Mutating a minibinder against a sulfocyanin-like domain

The starting design is a 71-residue minibinder that lays a face of its β-sheet against a bacterial sulfocyanin-like C-terminal domain-containing protein. All structures here are computed, and every gain, loss or lack of effect is an estimate rather than a measurement.

Target sequence: MRRPMRWTMRVRRGLLLAGTLLLGAVGARAQSAKSGKIDPTWLRADAASKTAEFKLVAGLTEANGGMNFNGFGRGGLVLTVPRGWNVVFHFKNEDPNLPHSVEVIADAEVIPVGPVPPAFEHATTGRIEQGFPTGQGTDVRFVPGKAGSFLIFCAVPGHGVAGMWIRLAVSDAVDKPALATAPER

Starting binder sequence: MIEIEEKESYLEIFFKKKGKYYVLIAPKKASHTALIFELDDDGEPLGVVKQVYADDEEEAIEQVKKFIKED

Co-folded model of the target and the binder:
Amino acid sequence: MRRPMRWTMRVRRGLLLAGTLLLGAVGARAQSAKSGKIDPTWLRADAASKTAEFKLVAGLTEANGGMNFNGFGRGGLVLTVPRGWNVVFHFKNEDPNLPHSVEVIADAEVIPVGPVPPAFEHATTGRIEQGFPTGQGTDVRFVPGKAGSFLIFCAVPGHGVAGMWIRLAVSDAVDKPALATAPER
Amino acid sequence: MIEIEEKESYLEIFFKKKGKYYVLIAPKKASHTALIFELDDDGEPLGVVKQVYADDEEEAIEQVKKFIKED
Repeated sequence: MRRPMRWTMRVRRGLLLAGTLLLGAVGARAQSAKSGKIDPTWLRADAASKTAEFKLVAGLTEANGGMNFNGFGRGGLVLTVPRGWNVVFHFKNEDPNLPHSVEVIADAEVIPVGPVPPAFEHATTGRIEQGFPTGQGTDVRFVPGKAGSFLIFCAVPGHGVAGMWIRLAVSDAVDKPALATAPER
Repeated sequence: MIEIEEKESYLEIFFKKKGKYYVLIAPKKASHTALIFELDDDGEPLGVVKQVYADDEEEAIEQVKKFIKED
């Protein structure tokens, strides 16, 4: 009856989708899920230069023990950008307790425990497993050359699994960037 | 029983307490704050139940032992 927990975590992630009918029974775990409010000053866009600038704040609130971006986690915030625009994250860690980092990765059903290759060249803060201490940050500058769904996640080990990620949508069908809320996943 | 897996940038310690499964995940390179997750019966994370300090594997094991003994 008892499986090695290590074996179950590593081998069965894809198979657990078929067994995850239990997700409907985990409504109590979602009790802490909450949407914040979008601050329109977080996103600036310049169509002439095709540039989107996003204020990205780790631990903006106490939600999820500080493991949030702009008060959001588990994909509750979506940044949409046109494919091929210059994207700038103005990253800062405001979590008084934990270091944080940022990496843009391909969307995945299973969130990585730690660092994986970024989806776009330069789409990381650096110090991805160490994180930046409270009050520190850096700019992230990249060009998303392919359309699709991506994650903006903290690569400090364990933080993504804890829900510290939001979404990036790269689209051929939009002519300007936007922020929107979405249901948590 | 405690099962330890070391990765390049973090340590995982799997353990059991009062019939439930857990993992401690400890970053190796900067932060000494490790996270303890409760797991479901299939080994999927349910959420963080505790943050603990551990500078190395020996301290992480001690934090797991301490957590197991808590009521």

The sheet's contacts are largely hydrophobic. Binder Y10 and I25 rest on target V113 and P157, with P27 also on P157. Along the fourth strand, binder T33 meets target L98, L35 meets M67 and G158, and F37 covers G158, V161 and A162. Binder K29 forms a salt bridge with target E129, while binder E3 and E5 pair with target R6 and R10. Each variant is made from, and compared with, the best design so far, called the incumbent.

The first mutation, P45H, replaces a binder loop proline that lies against target V161. Predicted binding is essentially unchanged. The pose shifts and histidine takes over the V161 contact, suggesting that either ring can serve. The starting design remains the incumbent.

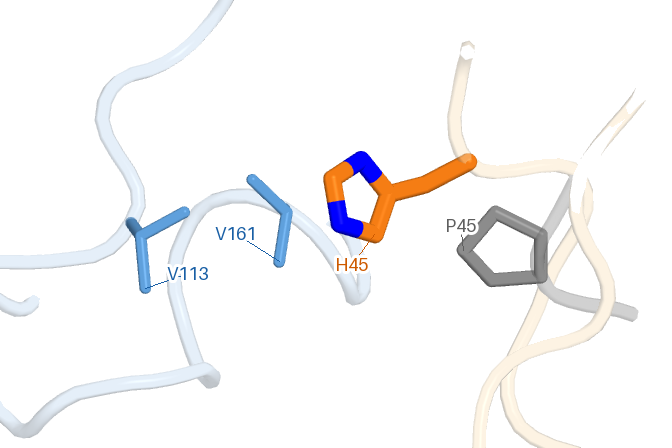
P45H near target V113 and V161, with the old side chain gray, the new one orange and target residues blue. In every panel, a dashed line is a polar contact in that particular model; some don't hold up in repeat predictions, and the text doesn't count them.

K16D reverses the charge of a second-strand residue that has no consistent contact with the target. This variant is far less likely to bind, by the model, and is dropped. No reliable pose emerges, so contacts cannot explain the loss. Aspartate is a poor strand former and may unsettle the binder's own sheet.

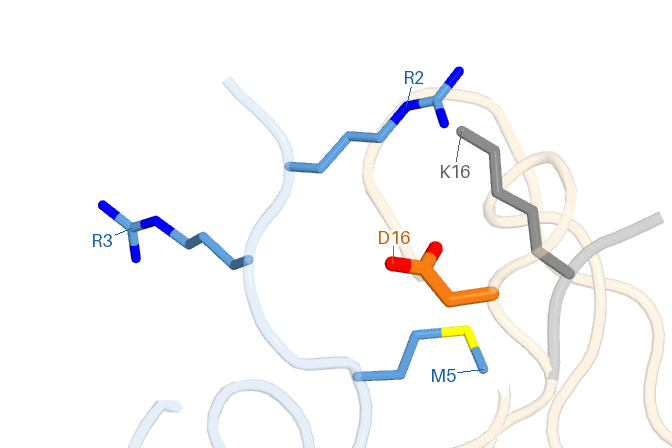
K16D laid onto the earlier design's pose, with target R2, R3 and M5.

On the fifth strand, Q51R replaces a glutamine that only grazes target G65 and L98. The mutation is predicted to strengthen binding, and the variant becomes the incumbent. Arginine hydrogen-bonds to the backbone of G65. The pose also shifts: binder Y21 meets target V11, binder D42 forms a salt bridge with target R12, and binder K29 stops packing on target Q130. The gain could owe as much to this repositioning as to the new hydrogen bond.

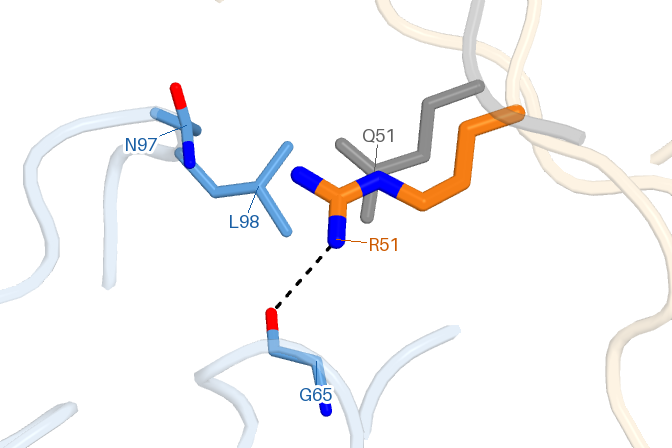
Q51R with target G65, N97 and L98.

F37W enlarges the binder ring that covers target G158, V161 and A162. Predicted binding weakens sharply, and the phenylalanine stays. The model cannot place this variant with confidence. A plausible reading is that phenylalanine already fits this patch closely, leaving no room for tryptophan's larger indole.

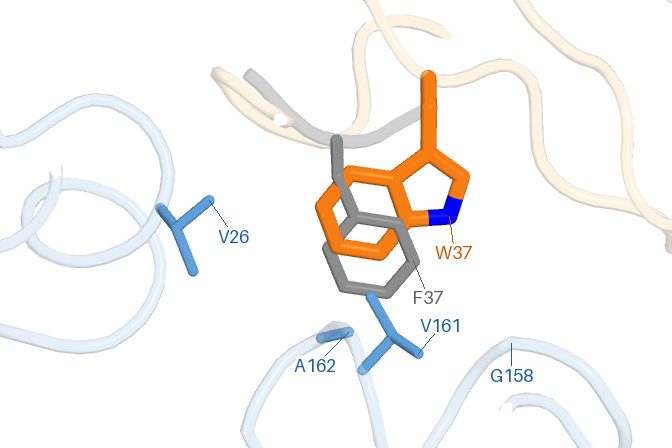
F37W with target V26, G158, V161 and A162.

Next, S31H changes a binder loop serine that sits against target P99. The variant is about as likely to bind as the incumbent, by the model, and is not kept. The pose shifts and histidine finds no lasting partner, so the P99 contact appears dispensable.

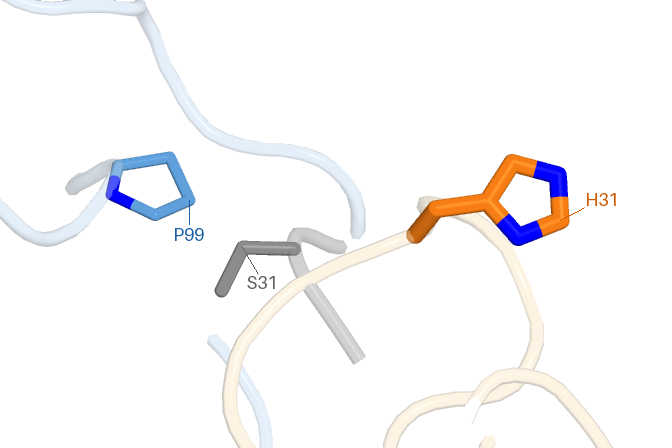
S31H beside target P99.

In the same loop, A30G removes a methyl group that rests on target Q130. By the model, this variant is more likely to bind, and it becomes the incumbent, carrying both Q51R and A30G. Glycine only brushes Q130, but the pose shifts and binder K29 regains its packing against that residue. Less bulk or greater backbone freedom may let the loop settle so that the neighbouring lysine fits better.

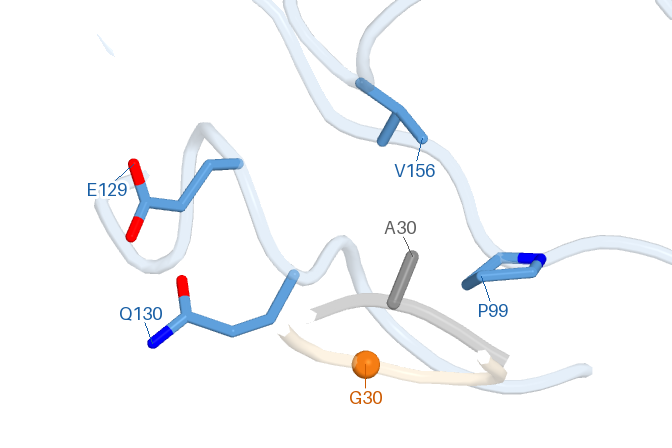
A30G with target P99, E129, Q130 and V156.

K29E reverses the charge of that lysine, which lies along target E129 and Q130 and forms a salt bridge with E129. The model sees no real change in binding, and the lysine is retained. Glutamate gives up the E129 contacts but hydrogen-bonds to Q130, which may compensate. A positive charge here seems optional.

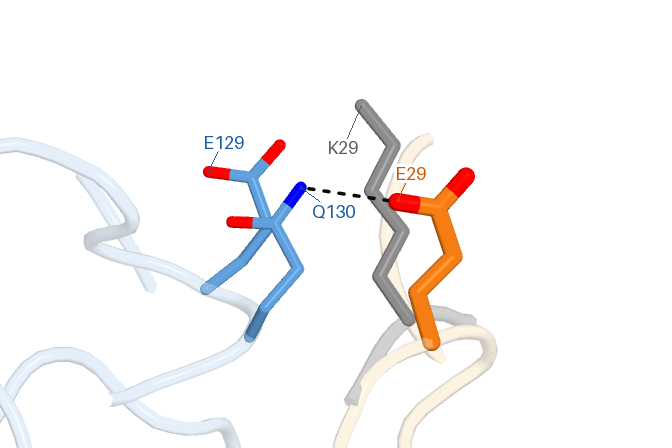
K29E with target E129 and Q130.

K16R returns to the second-strand lysine that has no regular target partner. Predicted binding holds level, so the incumbent stands. Arginine finds no partner either, though binder D42 now touches target M5. Set beside K16D, this suggests that a long, basic side chain suits the position, perhaps for reasons internal to the binder.

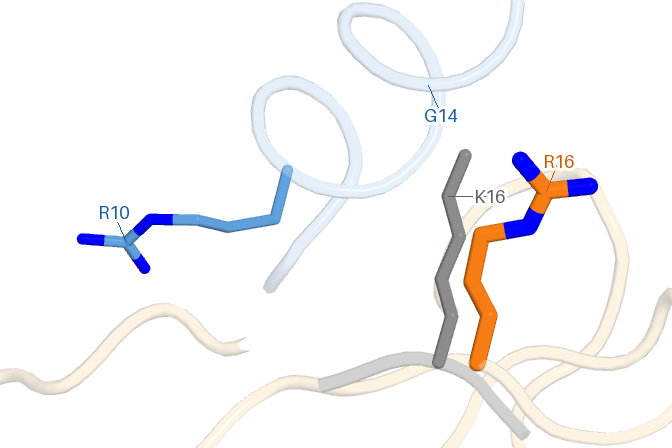
K16R with target R10 and G14.

D42Q neutralizes a binder loop aspartate that lightly touches target R2, M5 and T8. It is predicted neither to strengthen nor to weaken binding, and is set aside. The glutamine hydrogen-bonds to target R12 and makes a backbone hydrogen bond with T8. Exposed polar bonds often yield little because they replace bonds to water, which may be the case here.

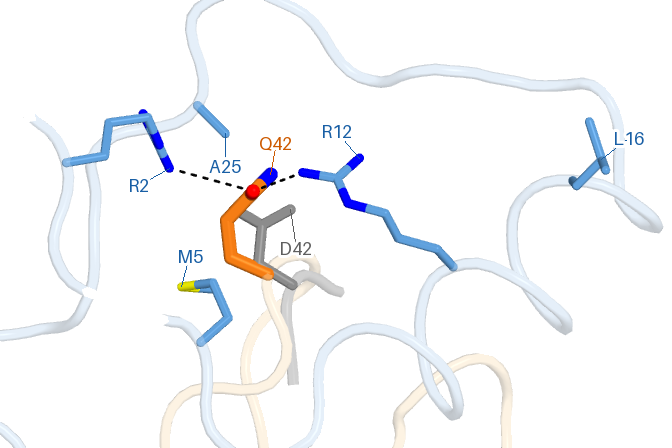
D42Q with target R2, M5, R12, L16 and A25.

Back on the fourth strand, L35F puts a ring in place of the leucine nestled against target M67 and G158. The mutation is predicted to weaken binding, and leucine stays. Phenylalanine keeps M67 but trades G158 for H159, the pose shifts, and binder R51 no longer packs on target G65. As at position 37, extra bulk probably disturbs a close fit.

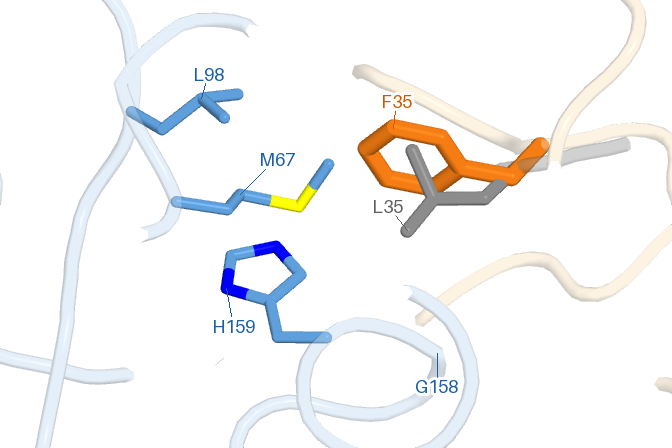
L35F with target M67, L98, G158 and H159.

Y21I swaps a third-strand tyrosine that has no steady target contact in the incumbent. The model rates binding about equally likely, and the mutation is not adopted. Isoleucine packs against target V11, and binder D42 picks up target M5. These contacts near the target's N terminus seem to add little.

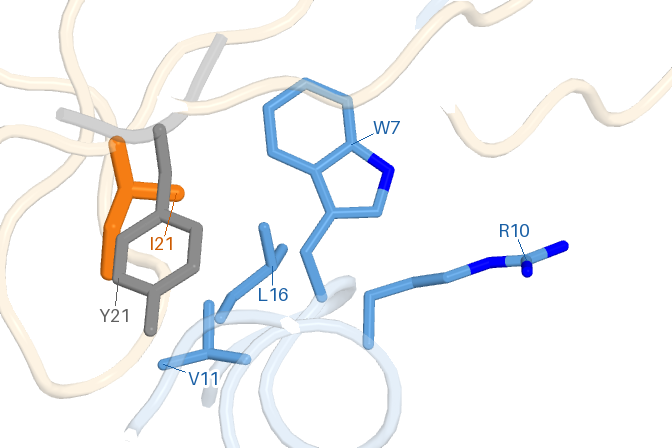
Y21I with target W7, R10, V11 and L16.

E3D shortens a first-strand glutamate that, in the incumbent's pose, no longer has a dependable partner. Predicted binding stays much the same, leaving the incumbent in place. Aspartate lies against target R10 and forms salt bridges with R10 and R13. The charges are complementary, but the cost of desolvating them and ordering flexible arginines may cancel the benefit.

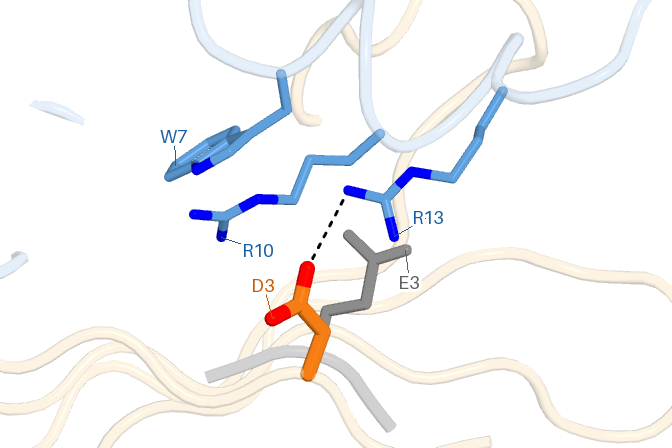
E3D with target W7, R10 and R13.

D41E lengthens a binder loop aspartate that just reaches target V11. This makes no appreciable difference to predicted binding and is not carried forward. Glutamate touches V11 just as lightly, so both the charge and the contact are preserved.

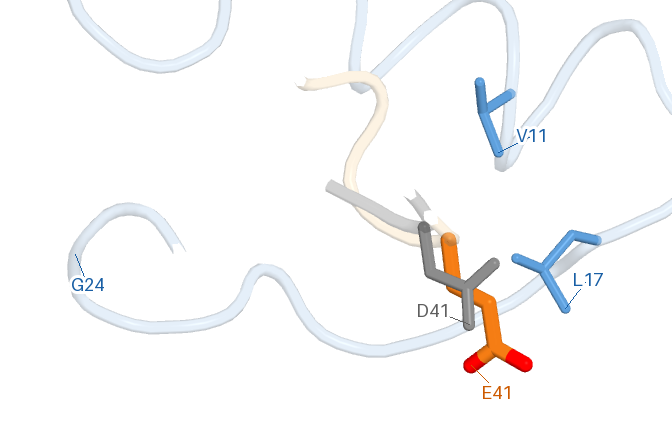
D41E with target V11, L17 and G24.

Y21F removes the hydroxyl from the third-strand tyrosine, which still lacks a steady partner. By the model, the variant is no more or less likely to bind, and tyrosine remains. Phenylalanine packs on target V11, G14 and L15, and binder D42 again meets target M5. Together with Y21I, this suggests that hydrophobic contact on this stretch earns little.

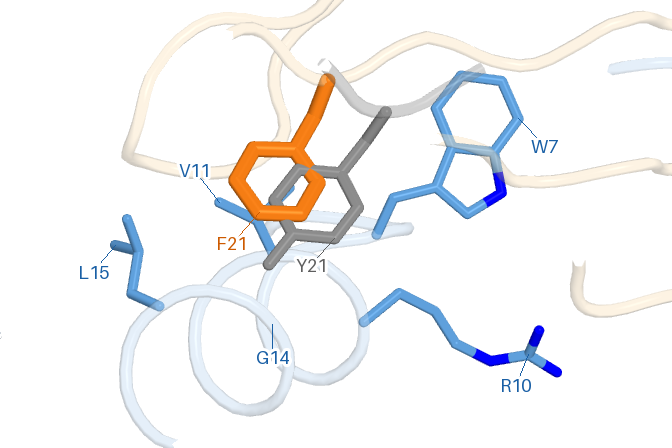
Y21F with target W7, R10, V11, G14 and L15.

R51N shortens and neutralizes the binder arginine that packs on target G65 and hydrogen-bonds to its backbone. Predicted binding is roughly unchanged, and arginine is kept. The pose shifts, and asparagine merely skims target L98. The G65 hydrogen bond therefore looks nonessential, at least with A30G present, and contacts alone do not fully explain the earlier gain from Q51R.

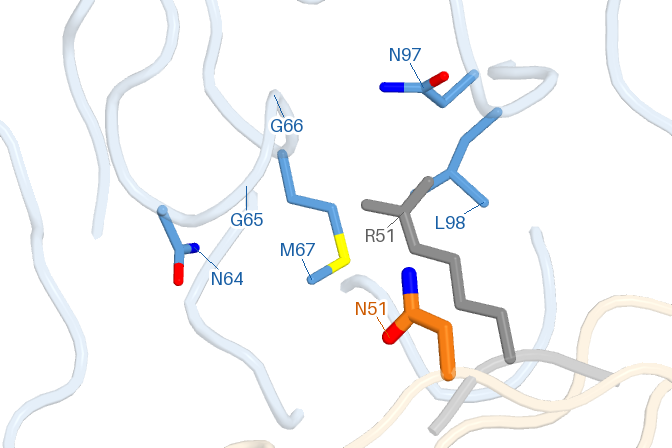
R51N with target N64, G65, G66, M67, N97 and L98.

K29N places a short amide where the binder lysine pairs with target E129 and packs on E129 and Q130. The variant is less likely to bind, by the model, and is discarded. Asparagine loses E129 and scarcely reaches Q130. Since glutamate is tolerated here, the likely problem is insufficient reach rather than loss of positive charge.

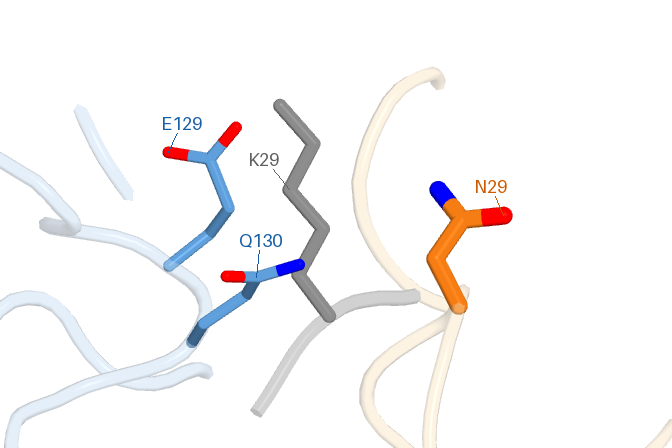
K29N with target E129 and Q130.

The best design overall carries Q51R and A30G. It is far more likely to bind than the starting design, by the model, and its interface is predicted with confidence.

Final binder sequence: MIEIEEKESYLEIFFKKKGKYYVLIAPKKGSHTALIFELDDDGEPLGVVKRVYADDEEEAIEQVKKFIKED

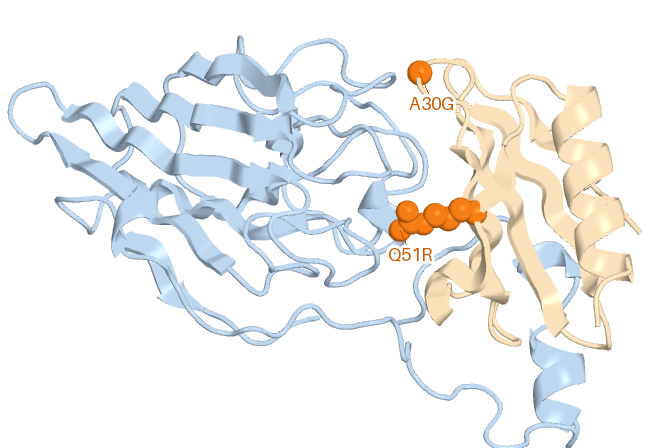
The final complex, with the target pale blue, the binder pale orange and the side chains that differ from the start as orange spheres.

The predictions favor a closely fitted hydrophobic face over the target's P157 to A162 segment and nearby M67 and V113. Binder L35 and F37 suit it best among the residues tried, and larger aromatics there are best avoided. Y10, I25, P27 and T33 keep their packing in the final design, though none is tested by mutation.

Beside target E129 and Q130, the predictions favor glycine at binder position 30 and a polar side chain at 29 long enough to engage the target, lysine or glutamate rather than asparagine. Near target G65, arginine at 51 is preferred to glutamine, although asparagine does about as well as arginine in the later design. Position 16 accepts lysine or arginine, and aspartate should be avoided despite the lack of steady contact there.

Positions 31 and 45 tolerate histidine. Binder E12, F14 and L39 contact the target's R6 and W7 region, but changes toward that N-terminal stretch at positions 3, 21, 41 and 42 bring no predicted gain, even when they add salt bridges or packing. The model favors preserving the fit of the sheet and its adjoining loop over collecting peripheral contacts.